User: My target is killer cell lectin-like receptor subfamily B member 1B allele A isoform X1, from Erpetoichthys calabaricus: MAIKVYEGDHTQQTESIADKSNKCCPDLWVKRRKNCYYFSVNKTTWERSNWQCGSHGSQLAAAEDEEELDFLIDYCRSYLIFWIGLKRNPKEGWSWINEQLFNLSWKTQVKEDGGDCALVRKQSVQSKTCSTGFHWICKKPLEHYNPSNTTGVCRVLGSDGSG

My starting design is a nanobody: QVQLQESGGGLVQPGGSLRLSCSASGSLSNLFRIGWYRQALGKQRELVANIDLLGIITYIDSVKGRFTISRDNAKNMVYLQMNSLKPEDTAVYFCNAILVVNREYGDLGYYWGQGTQVTVSS

Structure prediction before any mutation:
């Protein structure tokens, strides 16, 4: 099947406005539904990837449902590979970084390929050695606008410029 | 191997418009991102607008509603239409393409044009 078209700022203005009048994503993060995603251009280990997400108030992406996991997988196309916030615990098996267990009823399961950390690539979620360098996906919820001028929370610099 | 060439810069009054063009030679088949950056005198280069591998377009907030990025695949061109220009938009504008050059590990290659000057002043 052809690649699904995912809505960004450009194509779903009316739905975004109606759904969240005070909610947005930081510059250059991808908005999808109620969340913001950062697809890194750099590569590092799983642990350092999560630290990078944390420095921006986020975490490695933890999928809350099958449609979200499919979106992360589809973003890889045929040639990109991203760490996600899924790690194997010896006692509990695969769990998301937000401490929820991986849902074993989902159609997509972790394909074993060594290691205790999980990544997404075309058509699969795979295990890999956590010290291997890959790109990563950060996720955080949409942030609220604050009407006061002290918190343009979704804008970093120049968001309230002269215009 | 990709080579990028910008055009369309110039001097314009506040409120004016310019259209920047970026001609790409070579294949963009493994595109990760393509877009426009700018660098004002004494400042770091910043992303302005990009189109990612899914075709999702993103802008920085300071240009939303005023700038439009578009792509003509038949001509292998990327454009930045800049309307309602402000003095703060004065910068050298660079076209940038990021391609996947190693599919096994997802390594990226970065390709830059030489830049085109945009000056907004009365």
């Amino acid at each position: 099947m052809a690649i699904k078209v995912y809505e960004g700022d450009h194509t779903q203005q009316t739905e975004s406005i109606a759904d969240k009048s005070n909610k947005c994503c930081p510059d250059l993060w991808v908005k999808r539904r109620k969340n913001c995603y950062y697809f890194s251009v750099n590569k590092t280990t799983w642990e350092r990837s999560n630290w990078q997400c944390g420095s921006h108030g986020s975490q490695l992406a933890a999928a809350e449902d099958e449609e979200e996991l499919d979106f992360l997988i589809d973003y890889c196309r045929s040639y990109l590979i991203f760490w996600i916030g899924l790690k194997r615990n010896p006692k509990e098996g695969w769990s998301w970084i937000n401490e929820q267990l991986f849902n074993l009823s989902w159609k997509t399961q972790v394909k074993e390929d060594g290691g205790d950390c999980a990544l997404v690539r075309k058509q699969s979620v795979q295990s890999k050695t956590c010290s291997t360098g890959f790109h990563w996906i950060c996720k955080k919820p949409l942030e609220h606008y604050n009407p006061s001028n002290t918190t343009g929370v979704c804008r970093v610099l120049g968001s309230d410029g002269s215009g | 191997q990709v080579q990028l060439q910008e055009s369309g810069g110039g001097l314009v009054q506040p409120g004016g418009s310019l259209r920047l063009s970026c001609s790409a030679s070579g294949s963009l088949s493994n595109l990760f991102r393509i877009g426009w950056y700018r660098q004002a005198l004494g400042k770091q280069r910043e992303l302005v607008a990009n189109i990612d591998l899914l075709g999702i377009i993103t802008y920085i907030d300071s240009v939303k509603g005023r700038f439009t990025i578009s792509r003509d695949n038949a001509k292998n061109m990327v454009y930045l239409q800049m309307n309602s220009l402000k003095p703060e938009d004065t910068a050298v504008y660079f076209c940038n393409a990021i391609l996947v050059v190693n599919r096994e590990y997802g390594d990226l290659g970065y390709y830059w044009g030489q830049g085109t000057q945009v000056t907004v002043s009365s």

How does it sit on the target?

Expert: All structures and binding effects here are computed, not measured. Numbering runs sequentially along each chain, without an antibody scheme.

In CDR1, binder F32 rests against target V41, L80 and F82. In CDR2, binder D52, L53 and L54 gather around target Y75. In CDR3, binder V100 and R103 lie against target Y79, binder L108 meets target V41 and H135, and binder D107 forms a salt bridge with target K43. Each round is compared with the incumbent, the best design so far.

User: If Y59R and L108P were made, would binding suffer?

Expert: Yes, it is predicted to suffer. Binder Y59 only grazes target D27, while binder L108 sits against target V41 and H135. The variant cannot be placed reliably. Proline may remove useful packing and constrain CDR3, but the two substitutions cannot be judged separately.

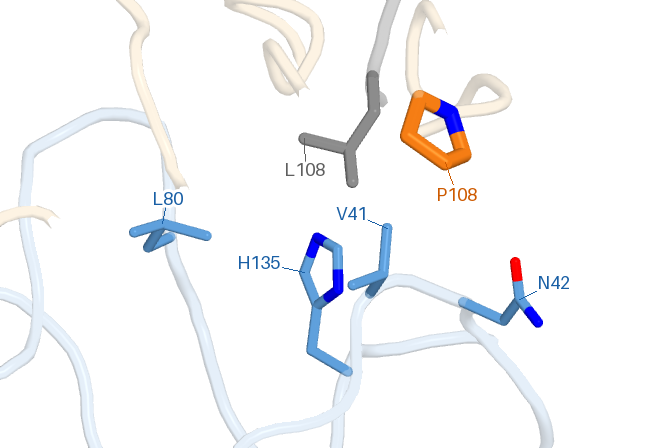
L108P beside target V41, N42, L80 and H135, with the old side chain gray, the new one orange and target residues blue. Here and below, any dashes link polar atoms that lie close in one sampled model; the text follows the consensus of the predictions, so the two can differ.

User: Is binding enhanced by the S29L and T58L variant?

Expert: No, predicted binding is greatly diminished. Binder S29 and T58 just brush target Y79 and L28, respectively, and no dependable pose emerges with the leucines. Such light contacts do not explain so large a loss.

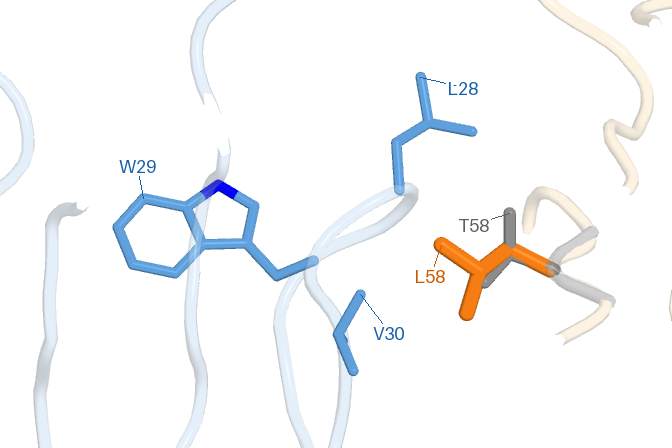
T58L laid onto the incumbent's pose, near target L28, W29 and V30.

User: How would binding shift if the binder took on L54V and I98A?

Expert: It is expected to weaken. Binder L54 leans on target Y75, and binder I98 skims target V41. Both substitutions shorten hydrophobic side chains, which might loosen packing, though the variant's placement is uncertain.

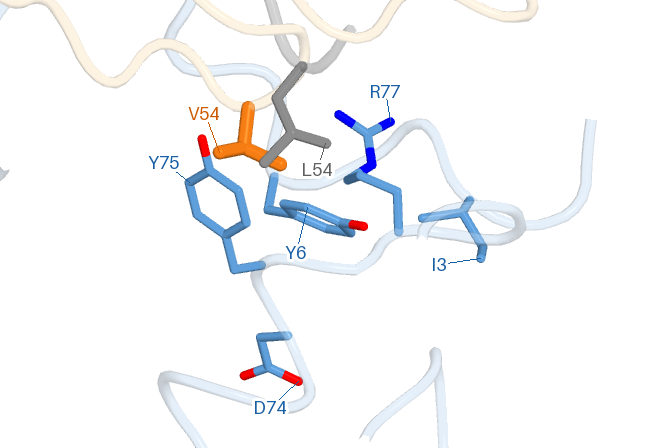
L54V with target I3, Y6, D74, Y75 and R77.

User: Is the effect of V100Y on affinity positive, negative, or null?

Expert: Negative, by prediction. Binder V100 fits against target Y79 and L80, whereas the tyrosine variant finds no convincing pose. A large aromatic ring may be too bulky for a spot that suits compact valine.

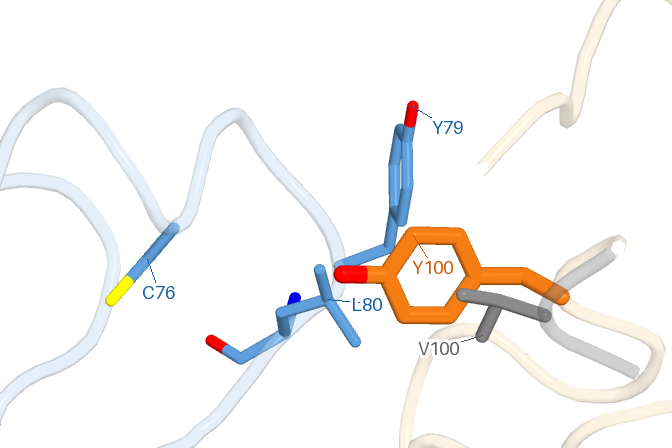
V100Y overlaid on the incumbent's pose, beside target C76, Y79 and L80.

User: What verdict would you give V100Y together with R103W?

Expert: Unfavourable; computed binding goes down. Binder V100 and R103 both contact target Y79, and the new rings have no reliable placement. V100Y loses on its own, so this round shows only that R103W fails to rescue it.

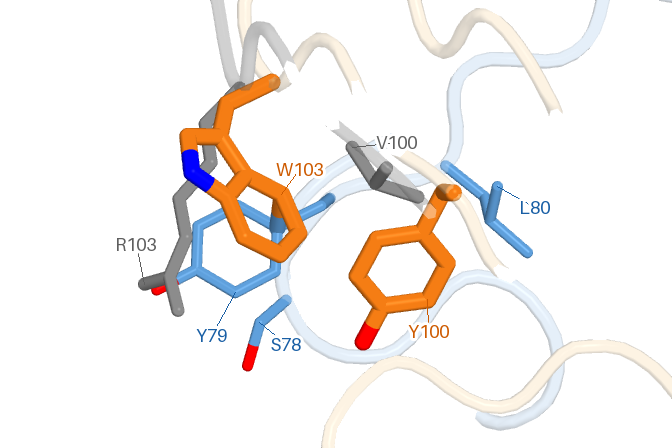
R103W and V100Y near target S78, Y79 and L80.

User: If L53E and L54D were made, would binding suffer?

Expert: Yes, modelled binding suffers. Binder L53 lies against target Y75, R77 and L80, and binder L54 shares that tyrosine. The variant's pose is unresolved. Burying neighbouring carboxylates probably costs more than any attraction to target R77 repays.

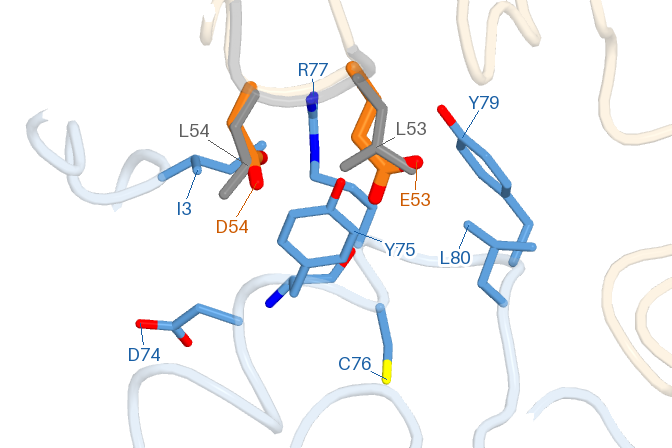
L53E and L54D laid onto the incumbent's pose, around target Y75, R77 and L80.

User: Is binding enhanced by R103G with Y105V?

Expert: No, it is predicted to be essentially unaltered, so the starting design stays. The pose shifts, and binder G103 only grazes target Y79, I81 and R121, where arginine had leaned on that tyrosine. Binder V105 keeps Y105's backbone hydrogen bond to target K43, suggesting that neither large side chain is essential.

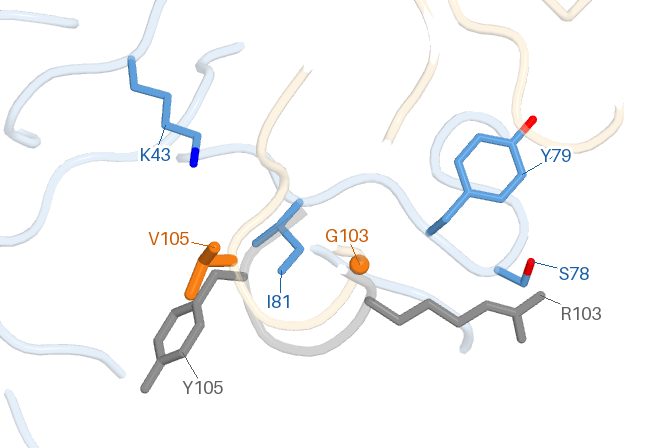
R103G and Y105V with target K43, S78, Y79 and I81.

User: How would binding shift with V100I and D107F?

Expert: It would likely weaken, according to the prediction, and no trustworthy pose appears. Phenylalanine cannot reproduce binder D107's salt bridge to target K43, and isoleucine adds bulk where binder V100 meets target Y79 and L80. Either could be responsible.

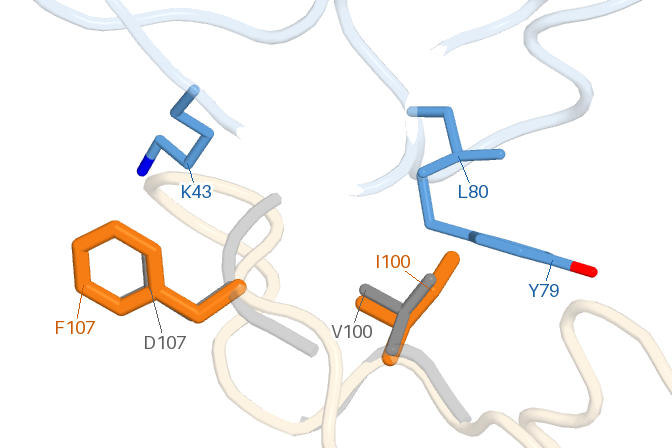
V100I and D107F overlaid on the incumbent's pose, near target K43, Y79 and L80.

User: Is the effect of N30L and G106Q on affinity positive, negative, or null?

Expert: Strongly positive in the prediction, and this variant becomes the incumbent. Binder N30 hardly reaches target Y79, whereas leucine settles against it. Binder G106 offers just a backbone hydrogen bond to target H135. Glutamine hydrogen-bonds to that histidine and to the backbone of target Y79 and I81, packs against target L80, I81 and H135, and makes a backbone hydrogen bond to target K43.

Binder L53 and L54 also gain contact with target Y79 and R77, respectively. Glutamine's amide plausibly satisfies exposed backbone groups while leucine covers an aromatic ring, but neither substitution is tested alone.

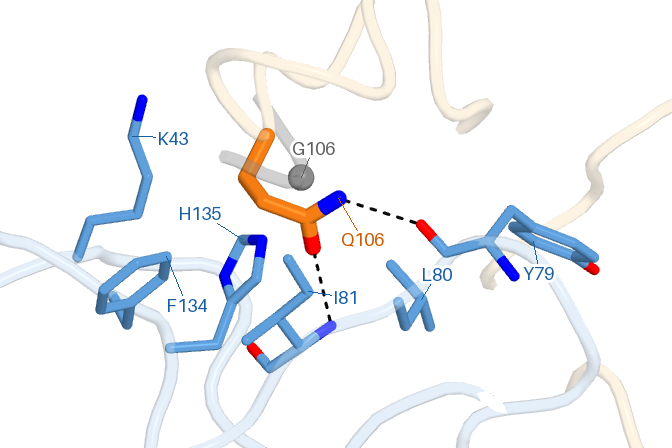
G106Q among target K43, Y79, L80, I81, F134 and H135.

User: What verdict would you give Q106H with L108Y?

Expert: Very unfavourable; predicted binding drops sharply, leaving no credible pose. Histidine may be unable to reach the backbone of target Y79 and I81 as binder Q106 does, and tyrosine may crowd binder L108's place against target V41 and H135.

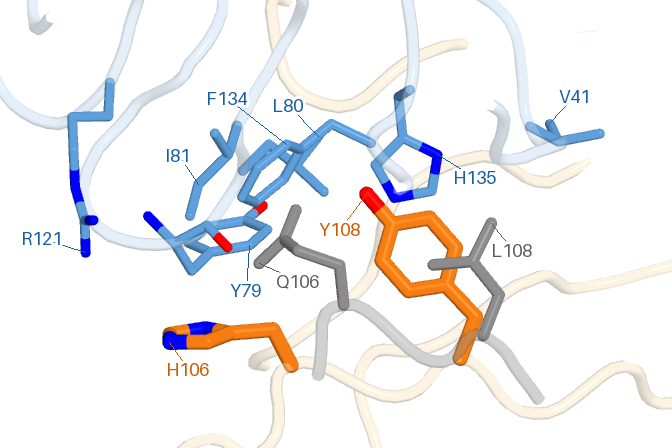
Q106H and L108Y laid onto the incumbent's pose, near target V41, Y79, I81 and H135.

User: If R33S were made, would binding suffer?

Expert: Yes, it is expected to suffer. In the incumbent, binder R33 only brushes target L28 and V41. Serine holds no consistent contact, and the pose moves. Arginine may help orient the binder, though its light contacts do not fully explain the loss.

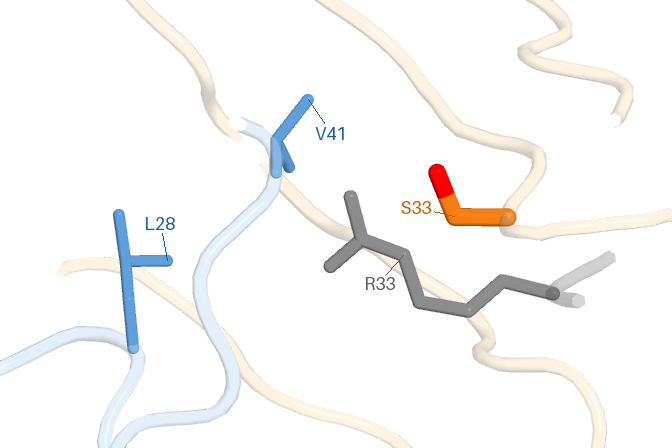
R33S beside target L28 and V41.

User: Is binding enhanced by the L108R variant?

Expert: No, computed binding is greatly diminished. Binder L108 nestles against target V41 and H135, while the arginine variant has no dependable placement. A long, charged side chain probably suits this partly hydrophobic spot poorly, especially with target K43 nearby.

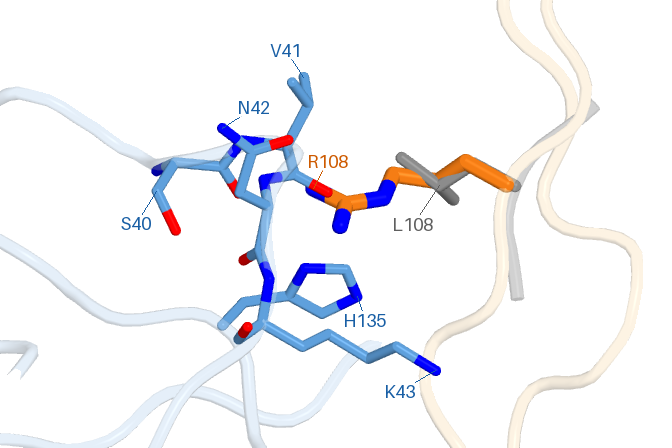
L108R overlaid on the incumbent's pose, with target S40, V41, N42, K43 and H135.

User: How would binding shift if the binder took on F32L and Y105W?

Expert: It is predicted to weaken severely, with the pose left uncertain. Binder F32 spans target V41, L80 and F82, a patch leucine may fill less well. Binder Y105 bonds to target K43 through the backbone, but tryptophan's bulk could still contribute to the loss.

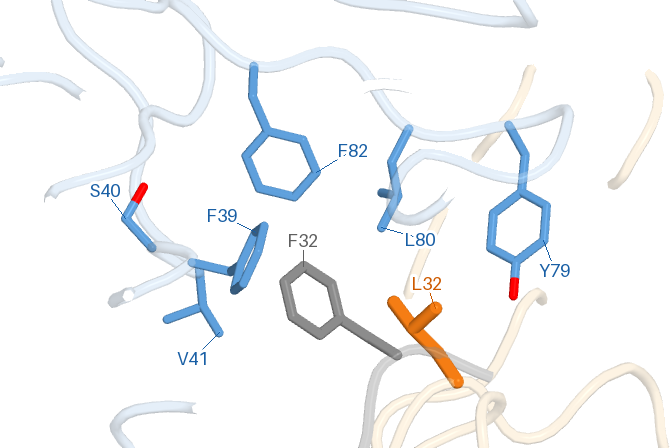
F32L laid onto the incumbent's pose, among target F39, V41, L80 and F82.

User: Is the effect of L31M and L53P on affinity positive, negative, or null?

Expert: Strongly positive, as modelled, and both substitutions join the incumbent. Binder M31 keeps leucine's backbone hydrogen bond to target Y79. Binder P53 retains packing against target Y75, R77 and L80 but gives up target Y79.

The pose shifts: binder F32 gains target F39, and binder L54 gains target F71 and D74. Binder D61 no longer sits near the like charge of target D27, although binder Q106 loses a hydrogen bond to target H135. The benefit may come from this reseating, perhaps through proline shaping CDR2, but methionine's share is unknown.

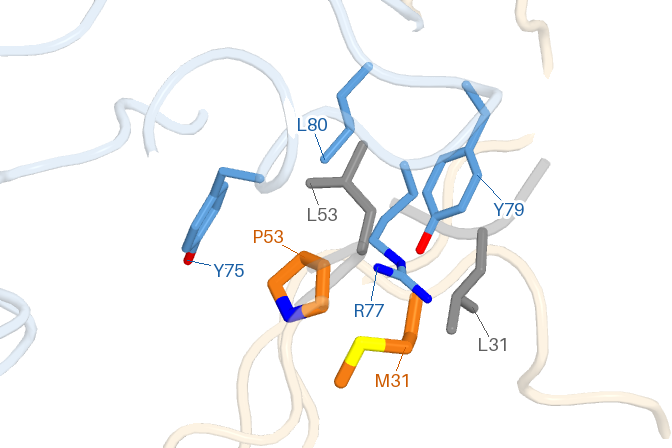
L53P and L31M with target Y75, R77, Y79 and L80.

User: What verdict would you give D52F?

Expert: Favourable; predicted binding goes up, and the substitution is carried forward. Binder D52 both touches and hydrogen-bonds to target Y75. Phenylalanine gives up the bond, keeps the packing and extends to target L28 and V30, so a nonpolar ring seems to suit this patch better than a charge. Binder I56 also gains target F71 and Y75, and binder L47 gains target D27, while binder P53 loses target L80.

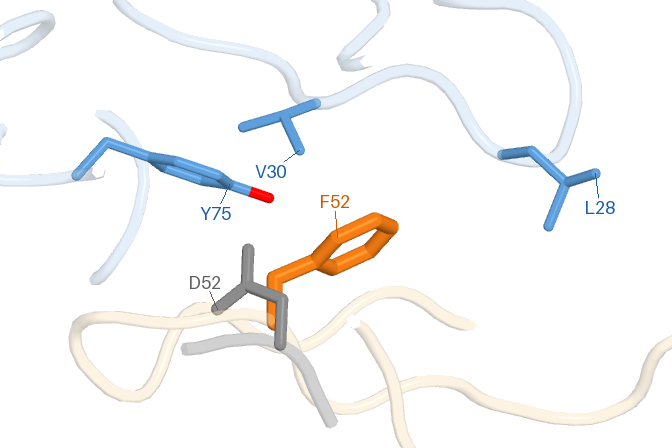
D52F beside target L28, V30 and Y75.

User: If R103E were made, would binding suffer?

Expert: No, it is expected to hold steady, and the incumbent stays. Binder E103 lies against target Y79 as arginine does. Tolerating a charge reversal suggests that this contact depends little on charge.

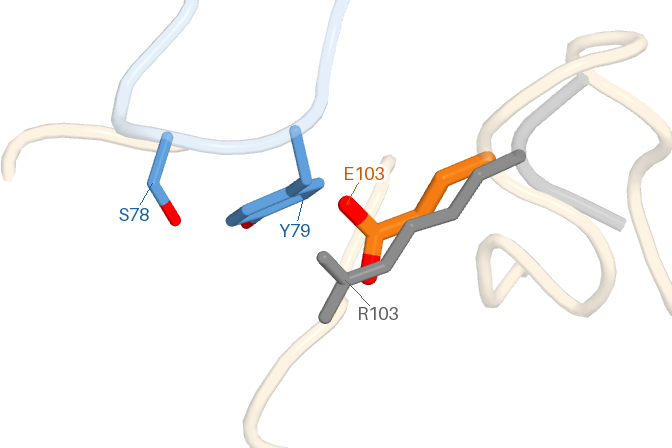
R103E near target S78 and Y79.

User: Is binding enhanced by the Y110S variant?

Expert: No, predicted binding is essentially unaltered, so the substitution is not kept. Binder Y110 only skims target V41 in the incumbent. Serine makes no lasting contact and the pose shifts, but the ring apparently contributes little.

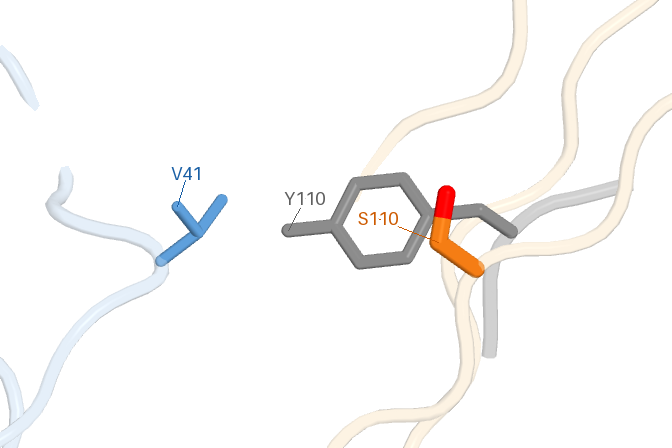
Y110S beside target V41.

User: How would binding shift with S29P and R33K?

Expert: It is predicted to weaken greatly, with no reliable pose. In the incumbent, binder S29 makes a backbone hydrogen bond to target Y79, and binder R33 rests on target L28. Proline could distort that backbone, while lysine keeps arginine's charge but not its shape. Their effects cannot be separated here.

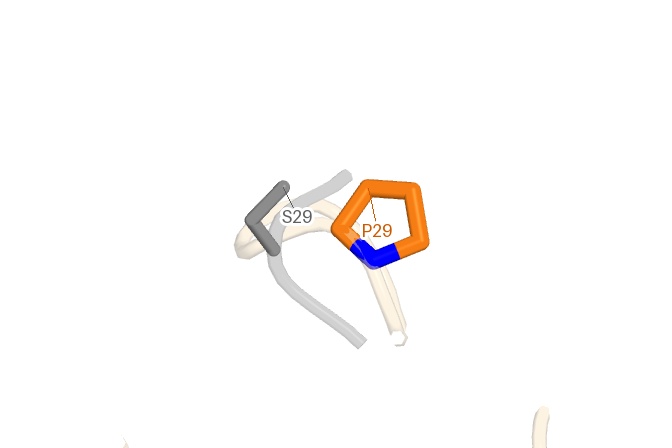
S29P laid onto the incumbent's pose, with no target residue close enough to be drawn.

User: Which design comes out best overall?

Expert: The one carrying N30L, L31M, D52F, L53P and G106Q. It is predicted to bind far better than the starting design, with a confidently modelled interface.

Its sequence is: QVQLQESGGGLVQPGGSLRLSCSASGSLSLMFRIGWYRQALGKQRELVANIFPLGIITYIDSVKGRFTISRDNAKNMVYLQMNSLKPEDTAVYFCNAILVVNREYQDLGYYWGQGTQVTVSS

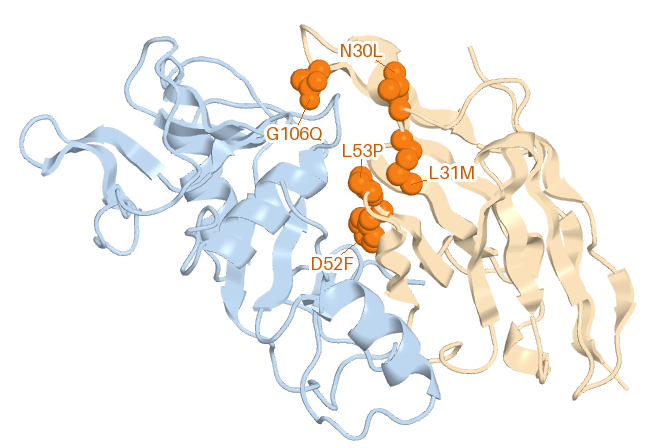
The whole final complex, with the target pale blue, the binder pale orange and the side chains that differ from the start as orange spheres.

User: What does this target want from a binder?

Expert: The predictions favour broad hydrophobic packing with a few well-placed polar groups. Aromatic binder F32 covers target F39, V41, L80 and F82, and aromatic binder F52 covers target L28, V30 and Y75. Nonpolar binder P53, L54 and I56 surround target Y75, binder L30 and V100 meet target Y79, and binder L108 fits target V41 and H135.

The favoured polar contacts are binder Q106's amide against the backbone of target Y79 and I81, acidic binder D107 opposite target K43, and backbone hydrogen bonds from binder S29 and M31 to target Y79. Binder positions 103 and 110 appear more forgiving.

On the binder, single substitutions argue against tyrosine at 100, arginine at 108 and trimming R33 to serine. Paired substitutions warn, less specifically, against acids at 53 and 54, shrinking F32 or L54, and replacing S29, Q106 or D107.